Student: Which two proteins are we comparing, starting with the target?

Tutor: The target is a GAF domain-containing protein from Pontiella, possibly one domain of it. Its sequence: MLTYLNASSIATPNWIGWNMSKNKTMDTKCLLEALSSIASKLCSSNGEEALYEILSTLGIAVGVDRTYLFDFTITADGNLIASQRAEWVEVGQERQIANPELQNFDMEASGFSDWNERMLAGEVIASLTSHLPAAQQEVLREKQGILSIVFVPVFSKGKLWGAIGYDDCSTEREWKHEEIEALRIASSIVGVLCYES
The binder is a nanobody, numbered sequentially along the chain shown. The starting design: QVQLVESGGGLVQAGGSLRLSCAASGRTDSIYAMGWFRQAPGKERDIVAAIIIGIGFTYYADSVKGRFTISRDNAKNTVYLQMNSLKPEDTAVYYCNARSIDPETLENILSWGQGTQVTVSS

The two are predicted to dock like this:
Amino acid sequence: MLTYLNASSIATPNWIGWNMSKNKTMDTKCLLEALSSIASKLCSSNGEEALYEILSTLGIAVGVDRTYLFDFTITADGNLIASQRAEWVEVGQERQIANPELQNFDMEASGFSDWNERMLAGEVIASLTSHLPAAQQEVLREKQGILSIVFVPVFSKGKLWGAIGYDDCSTEREWKHEEIEALRIASSIVGVLCYES
Amino acid sequence: QVQLVESGGGLVQAGGSLRLSCAASGRTDSIYAMGWFRQAPGKERDIVAAIIIGIGFTYYADSVKGRFTISRDNAKNTVYLQMNSLKPEDTAVYYCNARSIDPETLENILSWGQGTQVTVSS
Repeated sequence: MLTYLNASSIATPNWIGWNMSKNKTMDTKCLLEALSSIASKLCSSNGEEALYEILSTLGIAVGVDRTYLFDFTITADGNLIASQRAEWVEVGQERQIANPELQNFDMEASGFSDWNERMLAGEVIASLTSHLPAAQQEVLREKQGILSIVFVPVFSKGKLWGAIGYDDCSTEREWKHEEIEALRIASSIVGVLCYES
Repeated sequence: QVQLVESGGGLVQAGGSLRLSCAASGRTDSIYAMGWFRQAPGKERDIVAAIIIGIGFTYYADSVKGRFTISRDNAKNTVYLQMNSLKPEDTAVYYCNARSIDPETLENILSWGQGTQVTVSS
């Protein structure tokens, strides 16, 4: 009993999460194994019920602080209205699932209209948030603490359904082309296996 | 919350094998991942292996790939680390951990065991 109350016994900051120590890098083999595991799970179970396990697997394999799924409603003029549907966060990171500003988020009104065209075209957005326009930095960097982001469209039945996001809130991590392509595959698996039935 | 009890550590000669066990109790249905970390004297605690429950994704540090295997017994809420071809540099205290979600607050919780010593002699 006392050992469970003695939180001071071992809690050191640099191993509280499963993040690798300094010099985070995406292990391509690890990510491919994660994608294989996700595909196997989705072939054998309801995809919606597995969303948290999928997001946690991706977050751990990629080595980020948050993974999340947005769905989109597309307006008549092509604007995206985004709502966060699910999320996984690393221990010690602030959750955003209860943030009302991430429900019915109007991309155009919030200064993200350039993301509308990019998502509809199937483009992955990968950037340090310090390189984004000021209005986008306010939402992503100032309000959410995001230092680096990947945002990957999810298509279902040939139509843009939503996006999977990956946030590094600890380092200004740059993304390699191979990493981005692997995350594109993850979104394709999710779109086909979770949202085409 | 979640309690973790490690067993199976000990003294072994180089080239030998050990199997560590980590039994979880308490709110075990909230556990979504389990893993093993180790800490050698004078070094930082490093991840050794991990498993995502349900999906079955496993992760291994480069230094143990091909020698160590993490596995889980669903019925017993127990995670194992099979350690083969042990080397003196594998000498460390091995800690089990679990990642769980509080179903009411949705807070991620990281739980640790007390550790078990593994010593590999030459």

Student: Where does the nanobody sit, and how do we know?

Tutor: Nothing here is measured: the structures are models, and every verdict on binding is a calculation, drawn from how a structure prediction model rates the interface. In the starting model, the target's W18 lies under binder A33, F37, A50 and R99. Binder F57 fills a patch formed by target C30, E33, A34, T57 and A61, while I55 packs nearby on S37, K41, E53 and I54. Binder Y32 meets target Y52, S56 and W88. Two salt bridges, R99 to target E90 and K65 to target D27, add charge pairing. Each round changes the running best, and a change is kept only if the prediction improves.

Student: The first round makes A50P and F57L, both in CDR2. A50 packs on W18, and F57 fills that patch around C30. What happens?

Tutor: The pair is predicted to bind worse, so the start remains the running best. The model no longer settles on a reliable placement, so new contacts can't be read. Leucine lacks phenylalanine's aromatic ring and may fill the patch less well, but A50P changes too, and the two effects can't be separated.

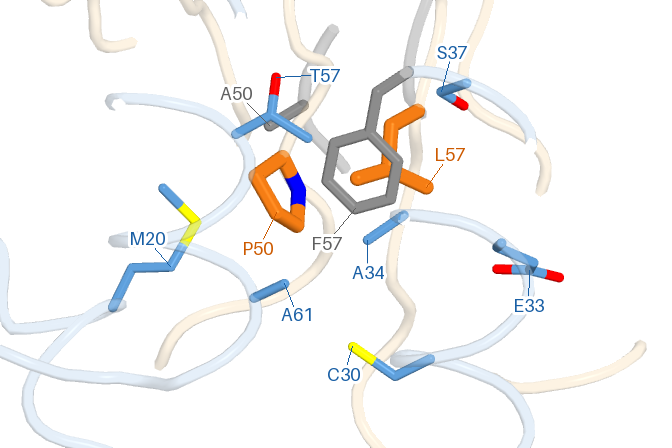
A50P and F57L, with the old side chains in gray, the new ones in orange and target residues including C30, E33, A34 and T57 in blue. Only one of the repeated predictions is pictured each time, with dashes for its possible hydrogen bonds; the text follows the consensus of the predictions, so the two can differ.

Student: Next is R99L, alone, in CDR3. R99 packs on W18 and pairs with E90. Does leucine serve there?

Tutor: This mutation is disfavored by the calculation, and R99 stays. Leucine has no charge, so it cannot keep the salt bridge to the target's E90; that loss probably contributes. The variant's own placement is too uncertain to show what leucine touches instead.

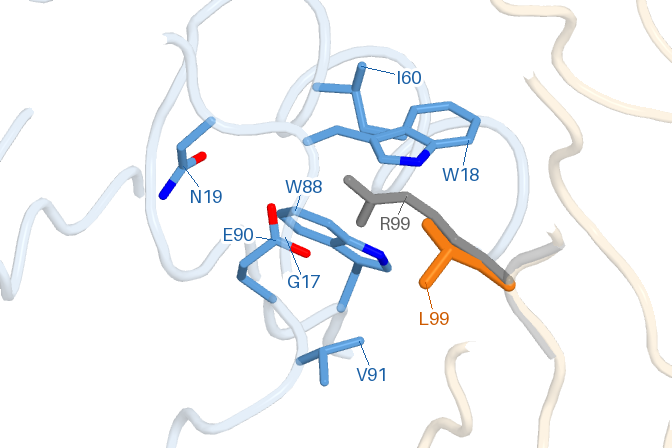
R99L, laid onto the earlier design's pose, near target W18, W88, E90 and V91.

Student: Now L106R, further along CDR3. L106 only grazes the target's R95. Does a long, charged side chain change much?

Tutor: The modelled interface is essentially unchanged, so L106R isn't carried forward. R106 gains a hydrogen bond from its backbone to R95, but its side chain brings a second positive charge close to that same arginine. The gain and the repulsion may roughly cancel.

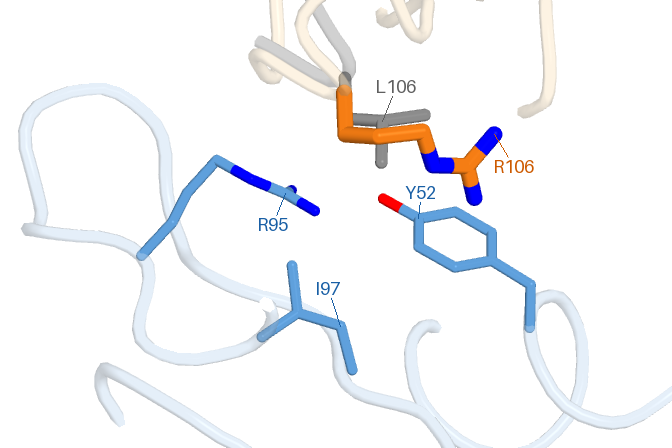
L106R beside target Y52, R95 and I97.

Student: The following round joins G56S, in CDR2, to R99K. G56 barely reaches the target's S37, and lysine keeps the positive charge at 99. Is that enough?

Tutor: No, the pair is predicted to destabilize the complex, and the running best stands. Lysine could in principle still pair with E90, so charge alone may not satisfy this position; equally, G56S may be to blame. No dependable pose emerges, so the contacts don't decide between them.

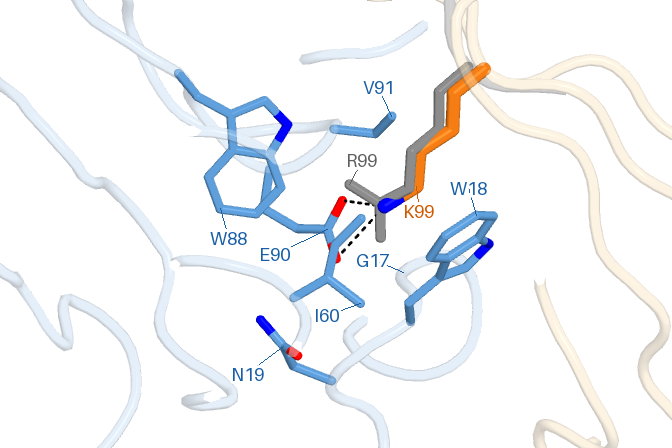
R99K near target W18, I60, W88 and E90.

Student: Then Y32W in CDR1 comes with A50D in CDR2. Y32 packs on Y52, S56 and W88 and hydrogen-bonds to W88; A50 lies against W18. How does the pair fare?

Tutor: It is expected to hurt binding, and neither mutation is kept. Aspartate puts a negative charge where a small, apolar side chain faced the target's W18, a plausible cost. Tryptophan stays aromatic but is bulkier than tyrosine. With the binder's placement unsure, their shares stay unknown.

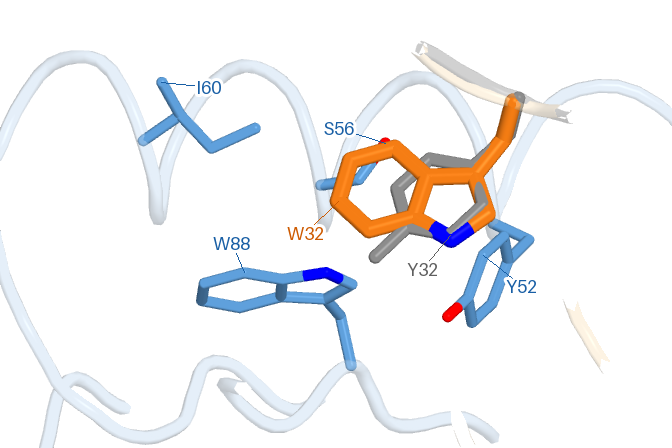
Y32W, laid onto the earlier design's pose, near target Y52, S56, I60 and W88.

Student: A gentler change at 32 follows: Y32F, which removes only the hydroxyl, together with L106D. What does the model make of it?

Tutor: Predicted binding holds about level, so the running best is unchanged. The binder, however, is modelled in a different pose: F32 now packs on the target's L42, V192 and L193, while D106 forms a salt bridge with K157 and packs on Y195. Because the binding mode differs, this round says little about what either position needs at the original site.

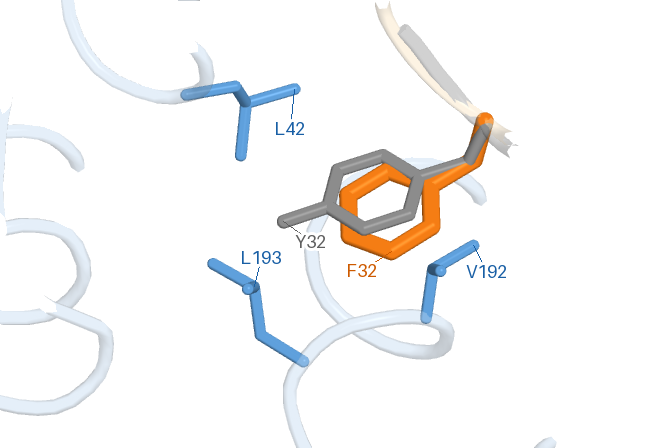
Y32F, with the old binder laid onto the new pose, near target L42, V192 and L193.

Student: Next come A50I and N97I. A50 packs on W18, while N97, in CDR3, has no steady contact with the target. Do two greasier side chains matter?

Tutor: They make no real difference to the prediction, and neither is adopted. I50 gives up the packing on W18 and only brushes the target's I60; I97 just reaches W15. Adding apolar bulk seems to buy little when it finds no firm partner.

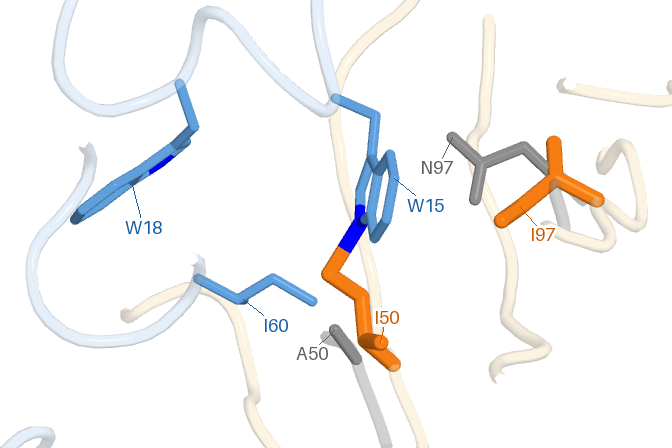
A50I and N97I near target W15, W18 and I60.

Student: I55M and L106S are tried together. I55 packs on S37, K41, E53 and I54, and L106 skims R95. What is the verdict?

Tutor: The modelled interface deteriorates, and the running best stays put. Methionine is apolar like isoleucine but more flexible, so it may hold its place less firmly. That is only a guess, since the pose is unreliable and L106S changes as well.

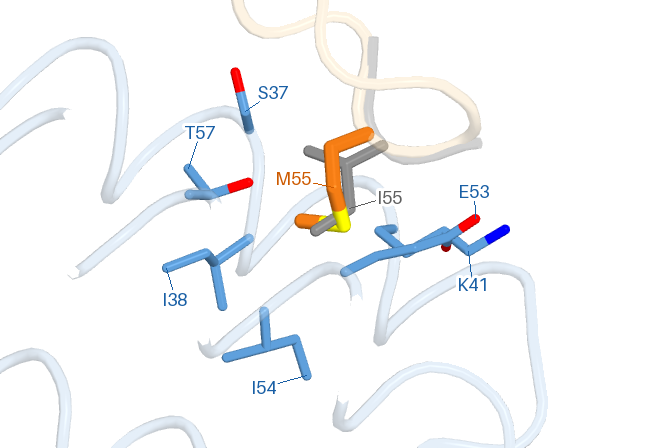
I55M near target S37, I38, K41, E53 and I54.

Student: Positions 50 and 106 return as A50Q and L106T, both polar but uncharged. How do they do?

Tutor: Together they are predicted to bind better, so Q50 and T106 join the running best. The binder shifts slightly. T106 now hydrogen-bonds to the target's R95, which the leucine only grazed, and a neutral polar side chain plausibly suits that arginine. Q50 loses the contact with W18 and merely brushes I60, but the round doesn't isolate either mutation.

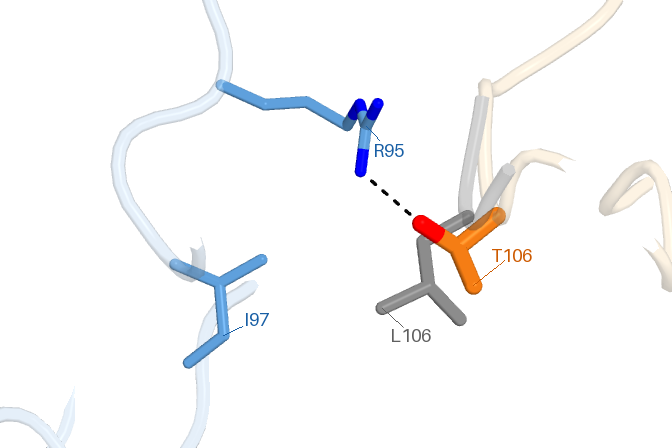
L106T near target R95 and I97.

Student: From this new running best, Y32R is paired with S111A. Y32 sits among Y52, S56 and W88; S111, late in CDR3, has no steady contact. What results?

Tutor: The pair is predicted to bind far worse and is dropped. Arginine lacks the aromatic ring that tyrosine sets against the target's Y52 and W88, and adds a positive charge, which may suit that surface poorly. The model can't place the variant with confidence, and S111A isn't tested separately here.

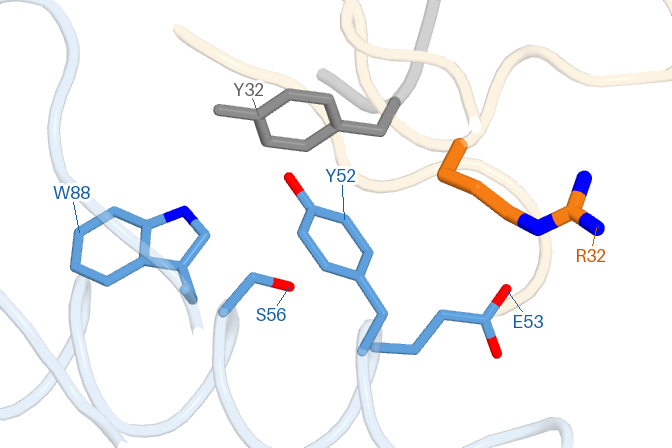
Y32R near target Y52, E53, S56 and W88.

Student: Now N108L, alone, in CDR3. N108 hydrogen-bonds to Y52 and to the backbone of V89, and packs on V91. Can an apolar side chain of similar size replace it?

Tutor: The calculation disfavors it heavily, so N108 remains. Leucine's side chain cannot form hydrogen bonds, so both of those to the target are forfeited, a likely reason for the large drop. The new pose is too uncertain to reveal any compensating contact.

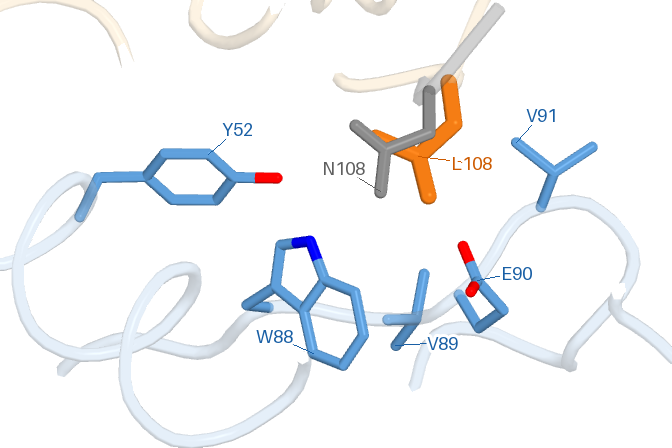
N108L near target Y52, W88, V89 and V91.

Student: The next pair enlarges two side chains: Y59W in CDR2, where Y59 packs on C30, and N97F in CDR3, where N97 makes no steady contact. What changes?

Tutor: Predicted binding improves greatly, and W59 and F97 enter the running best. W59 packs on the target's I60 instead of C30, a reasonable match between a broad aromatic ring and an apolar side chain. F97 gains no steady contact in this model, but binder F37 and R45 now pack on W18, and Q50 on I60. Credit belongs to the pair.

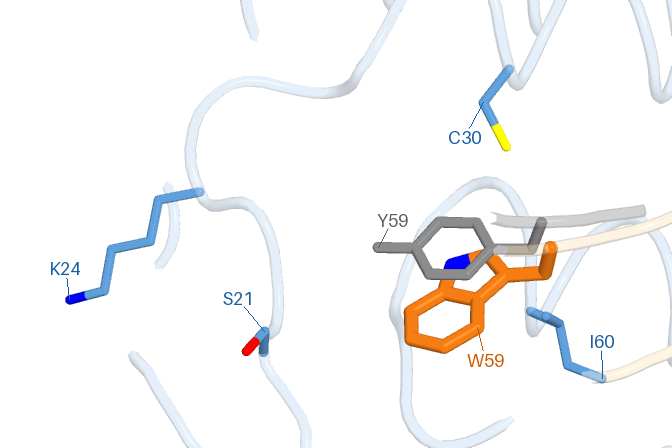
Y59W near target S21, K24, C30 and I60.

Student: L110A then trims a CDR3 side chain that packs on W18 and V91. Does the smaller residue cost anything?

Tutor: It is expected to help, and A110 becomes part of the running best. As the pose shifts, A110 still packs on W18 and V91, and its backbone gains a hydrogen bond with the backbone of the target's N14. Binder F37 and R45 also reach M20, and R45 hydrogen-bonds to the backbone of G17. The smaller side chain may let the two surfaces sit closer.

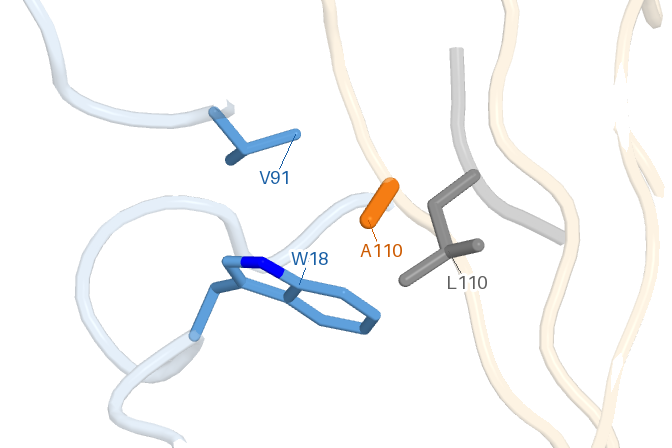
L110A near target W18 and V91.

Student: W59P and R99S come next. W59 packs on I60; R99 now packs on I60 too and keeps its salt bridge with E90. How does the running best take it?

Tutor: Badly: the complex is predicted to be strongly destabilized, and both mutations are rejected. P59 only brushes C30 and I60, and uncharged S99 loses the salt bridge, barely meeting V91. N108 regains a hydrogen bond to the target's Y52, yet F37 and R45 lose M20. The combined loss of aromatic packing and charge pairing fits the result, without dividing the blame.

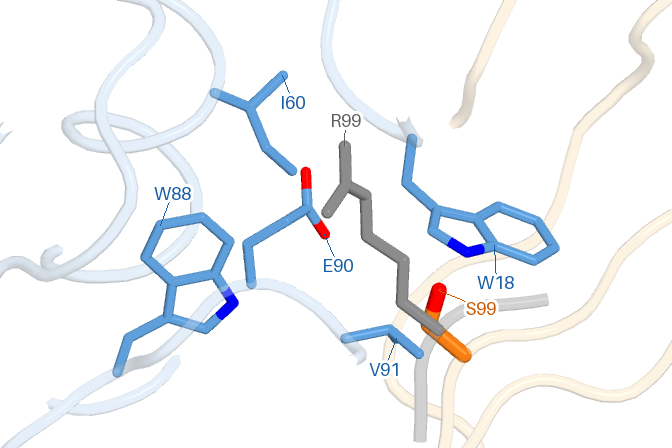
R99S near target W18, I60, W88, E90 and V91.

Student: I109E, alone, puts a negative charge in CDR3 where I109 packs on P13. Is it tolerated?

Tutor: Not well; it is predicted to bind worse, and I109 stays. E109 leaves P13 and barely touches V91, while F37 and R45 lose their contacts with M20 and G17 as the pose shifts. A charged side chain is probably a poor substitute for an apolar one against proline.

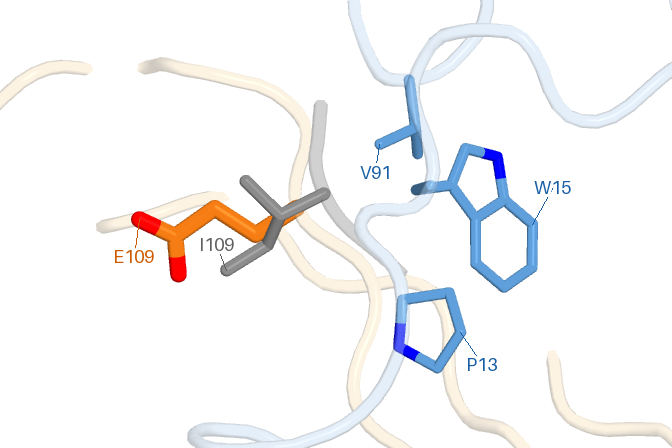
I109E near target P13, W15 and V91.

Student: N108S is now combined with A110L, which restores the original leucine at 110. N108 holds the backbone of V89, and A110 packs on W18 and V91. What is the call?

Tutor: The modelled interface gets worse, so N108 and A110 are retained. Serine is polar but shorter, and only grazes Y52, V89 and V91, perhaps falling short of the hydrogen bond. L110 keeps V91 but loses W18 and the backbone bond with N14. Either change could matter.

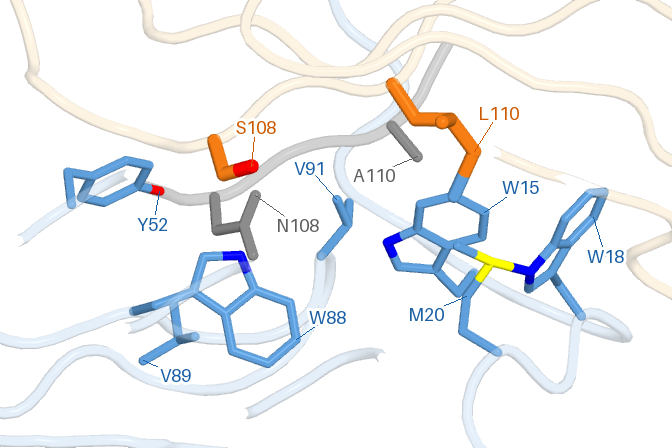
N108S and A110L near target W18, Y52, V89 and V91.

Student: What about I53T in CDR2 with I101P in CDR3? I53 barely touches the target's E53, and I101 packs on Y52.

Tutor: Again the prediction falls, and the running best is kept. The direct contacts hardly change: T53 still grazes E53, and P101 still packs on Y52. Elsewhere, binder I55 loses I38 and T106 loses its hydrogen bond to R95. Those losses fit the decline, but the contacts don't show which mutation causes them.

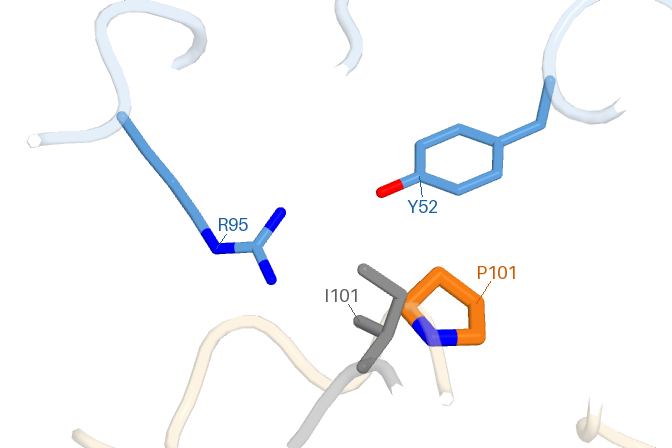
I101P near target Y52 and R95.

Student: Then N108L returns, this time with S111A, on the improved background. N108 still bonds to the backbone of V89, and S111 has no steady contact. Does the context rescue leucine?

Tutor: It doesn't; the pair is predicted to be far worse, and the running best survives. L108 barely touches V91, and the bond to V89 is gone, as expected for a side chain that cannot hydrogen-bond. A111 only grazes Y4. N108L alone also fell sharply on an earlier background, which makes it the likelier cause.

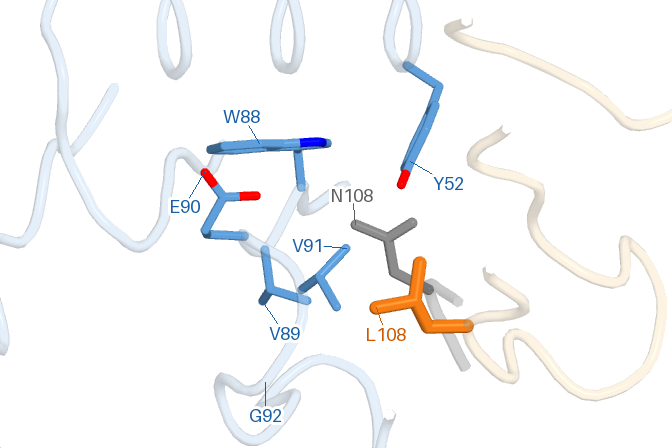
N108L near target Y52, W88, V89 and V91.

Student: So which design stands at the end?

Tutor: The running best after L110A, which carries A50Q, Y59W, N97F, L106T and L110A and is predicted to bind far better than the start. The final design: QVQLVESGGGLVQAGGSLRLSCAASGRTDSIYAMGWFRQAPGKERDIVAQIIIGIGFTWYADSVKGRFTISRDNAKNTVYLQMNSLKPEDTAVYYCFARSIDPETTENIASWGQGTQVTVSS

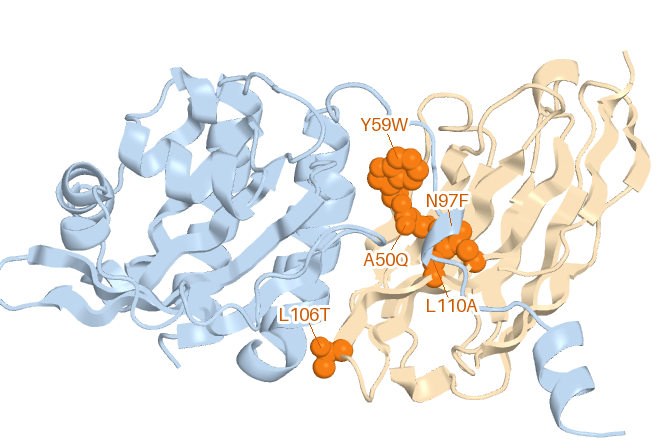
The whole final complex, with the target in pale blue, the binder in pale orange and the side chains that differ from the start as orange spheres.

Student: What does this target want from a binder?

Tutor: The predictions favor polar anchors at two CDR3 positions. Keep N108, whose side chain bonds to the backbone of V89: leucine fails even alone, and serine does poorly in company. Keep R99 opposite E90: leucine alone is worse, and lysine and serine also fall, though each with a partner mutation.

Around them, the predictions favor apolar and aromatic packing. I109 suits P13, and glutamate there hurts. F57 and I55 fill the helical patch, but their replacements were only tested in pairs. W59 against I60 looks promising, with credit shared with F97, which packs on W18 in the final model. An aromatic at 32 suits Y52 and W88, though no change there was tested alone.

Size and charge need care. Small A110 is favored over leucine beside W18 and V91. At 106, near R95, threonine looks suitable and arginine brings no gain; at 50, glutamine is acceptable, while proline and aspartate appear only in losing pairs. Avoid giving up N108's hydrogen bond or R99's charge for greasy bulk, and avoid placing a charge against P13.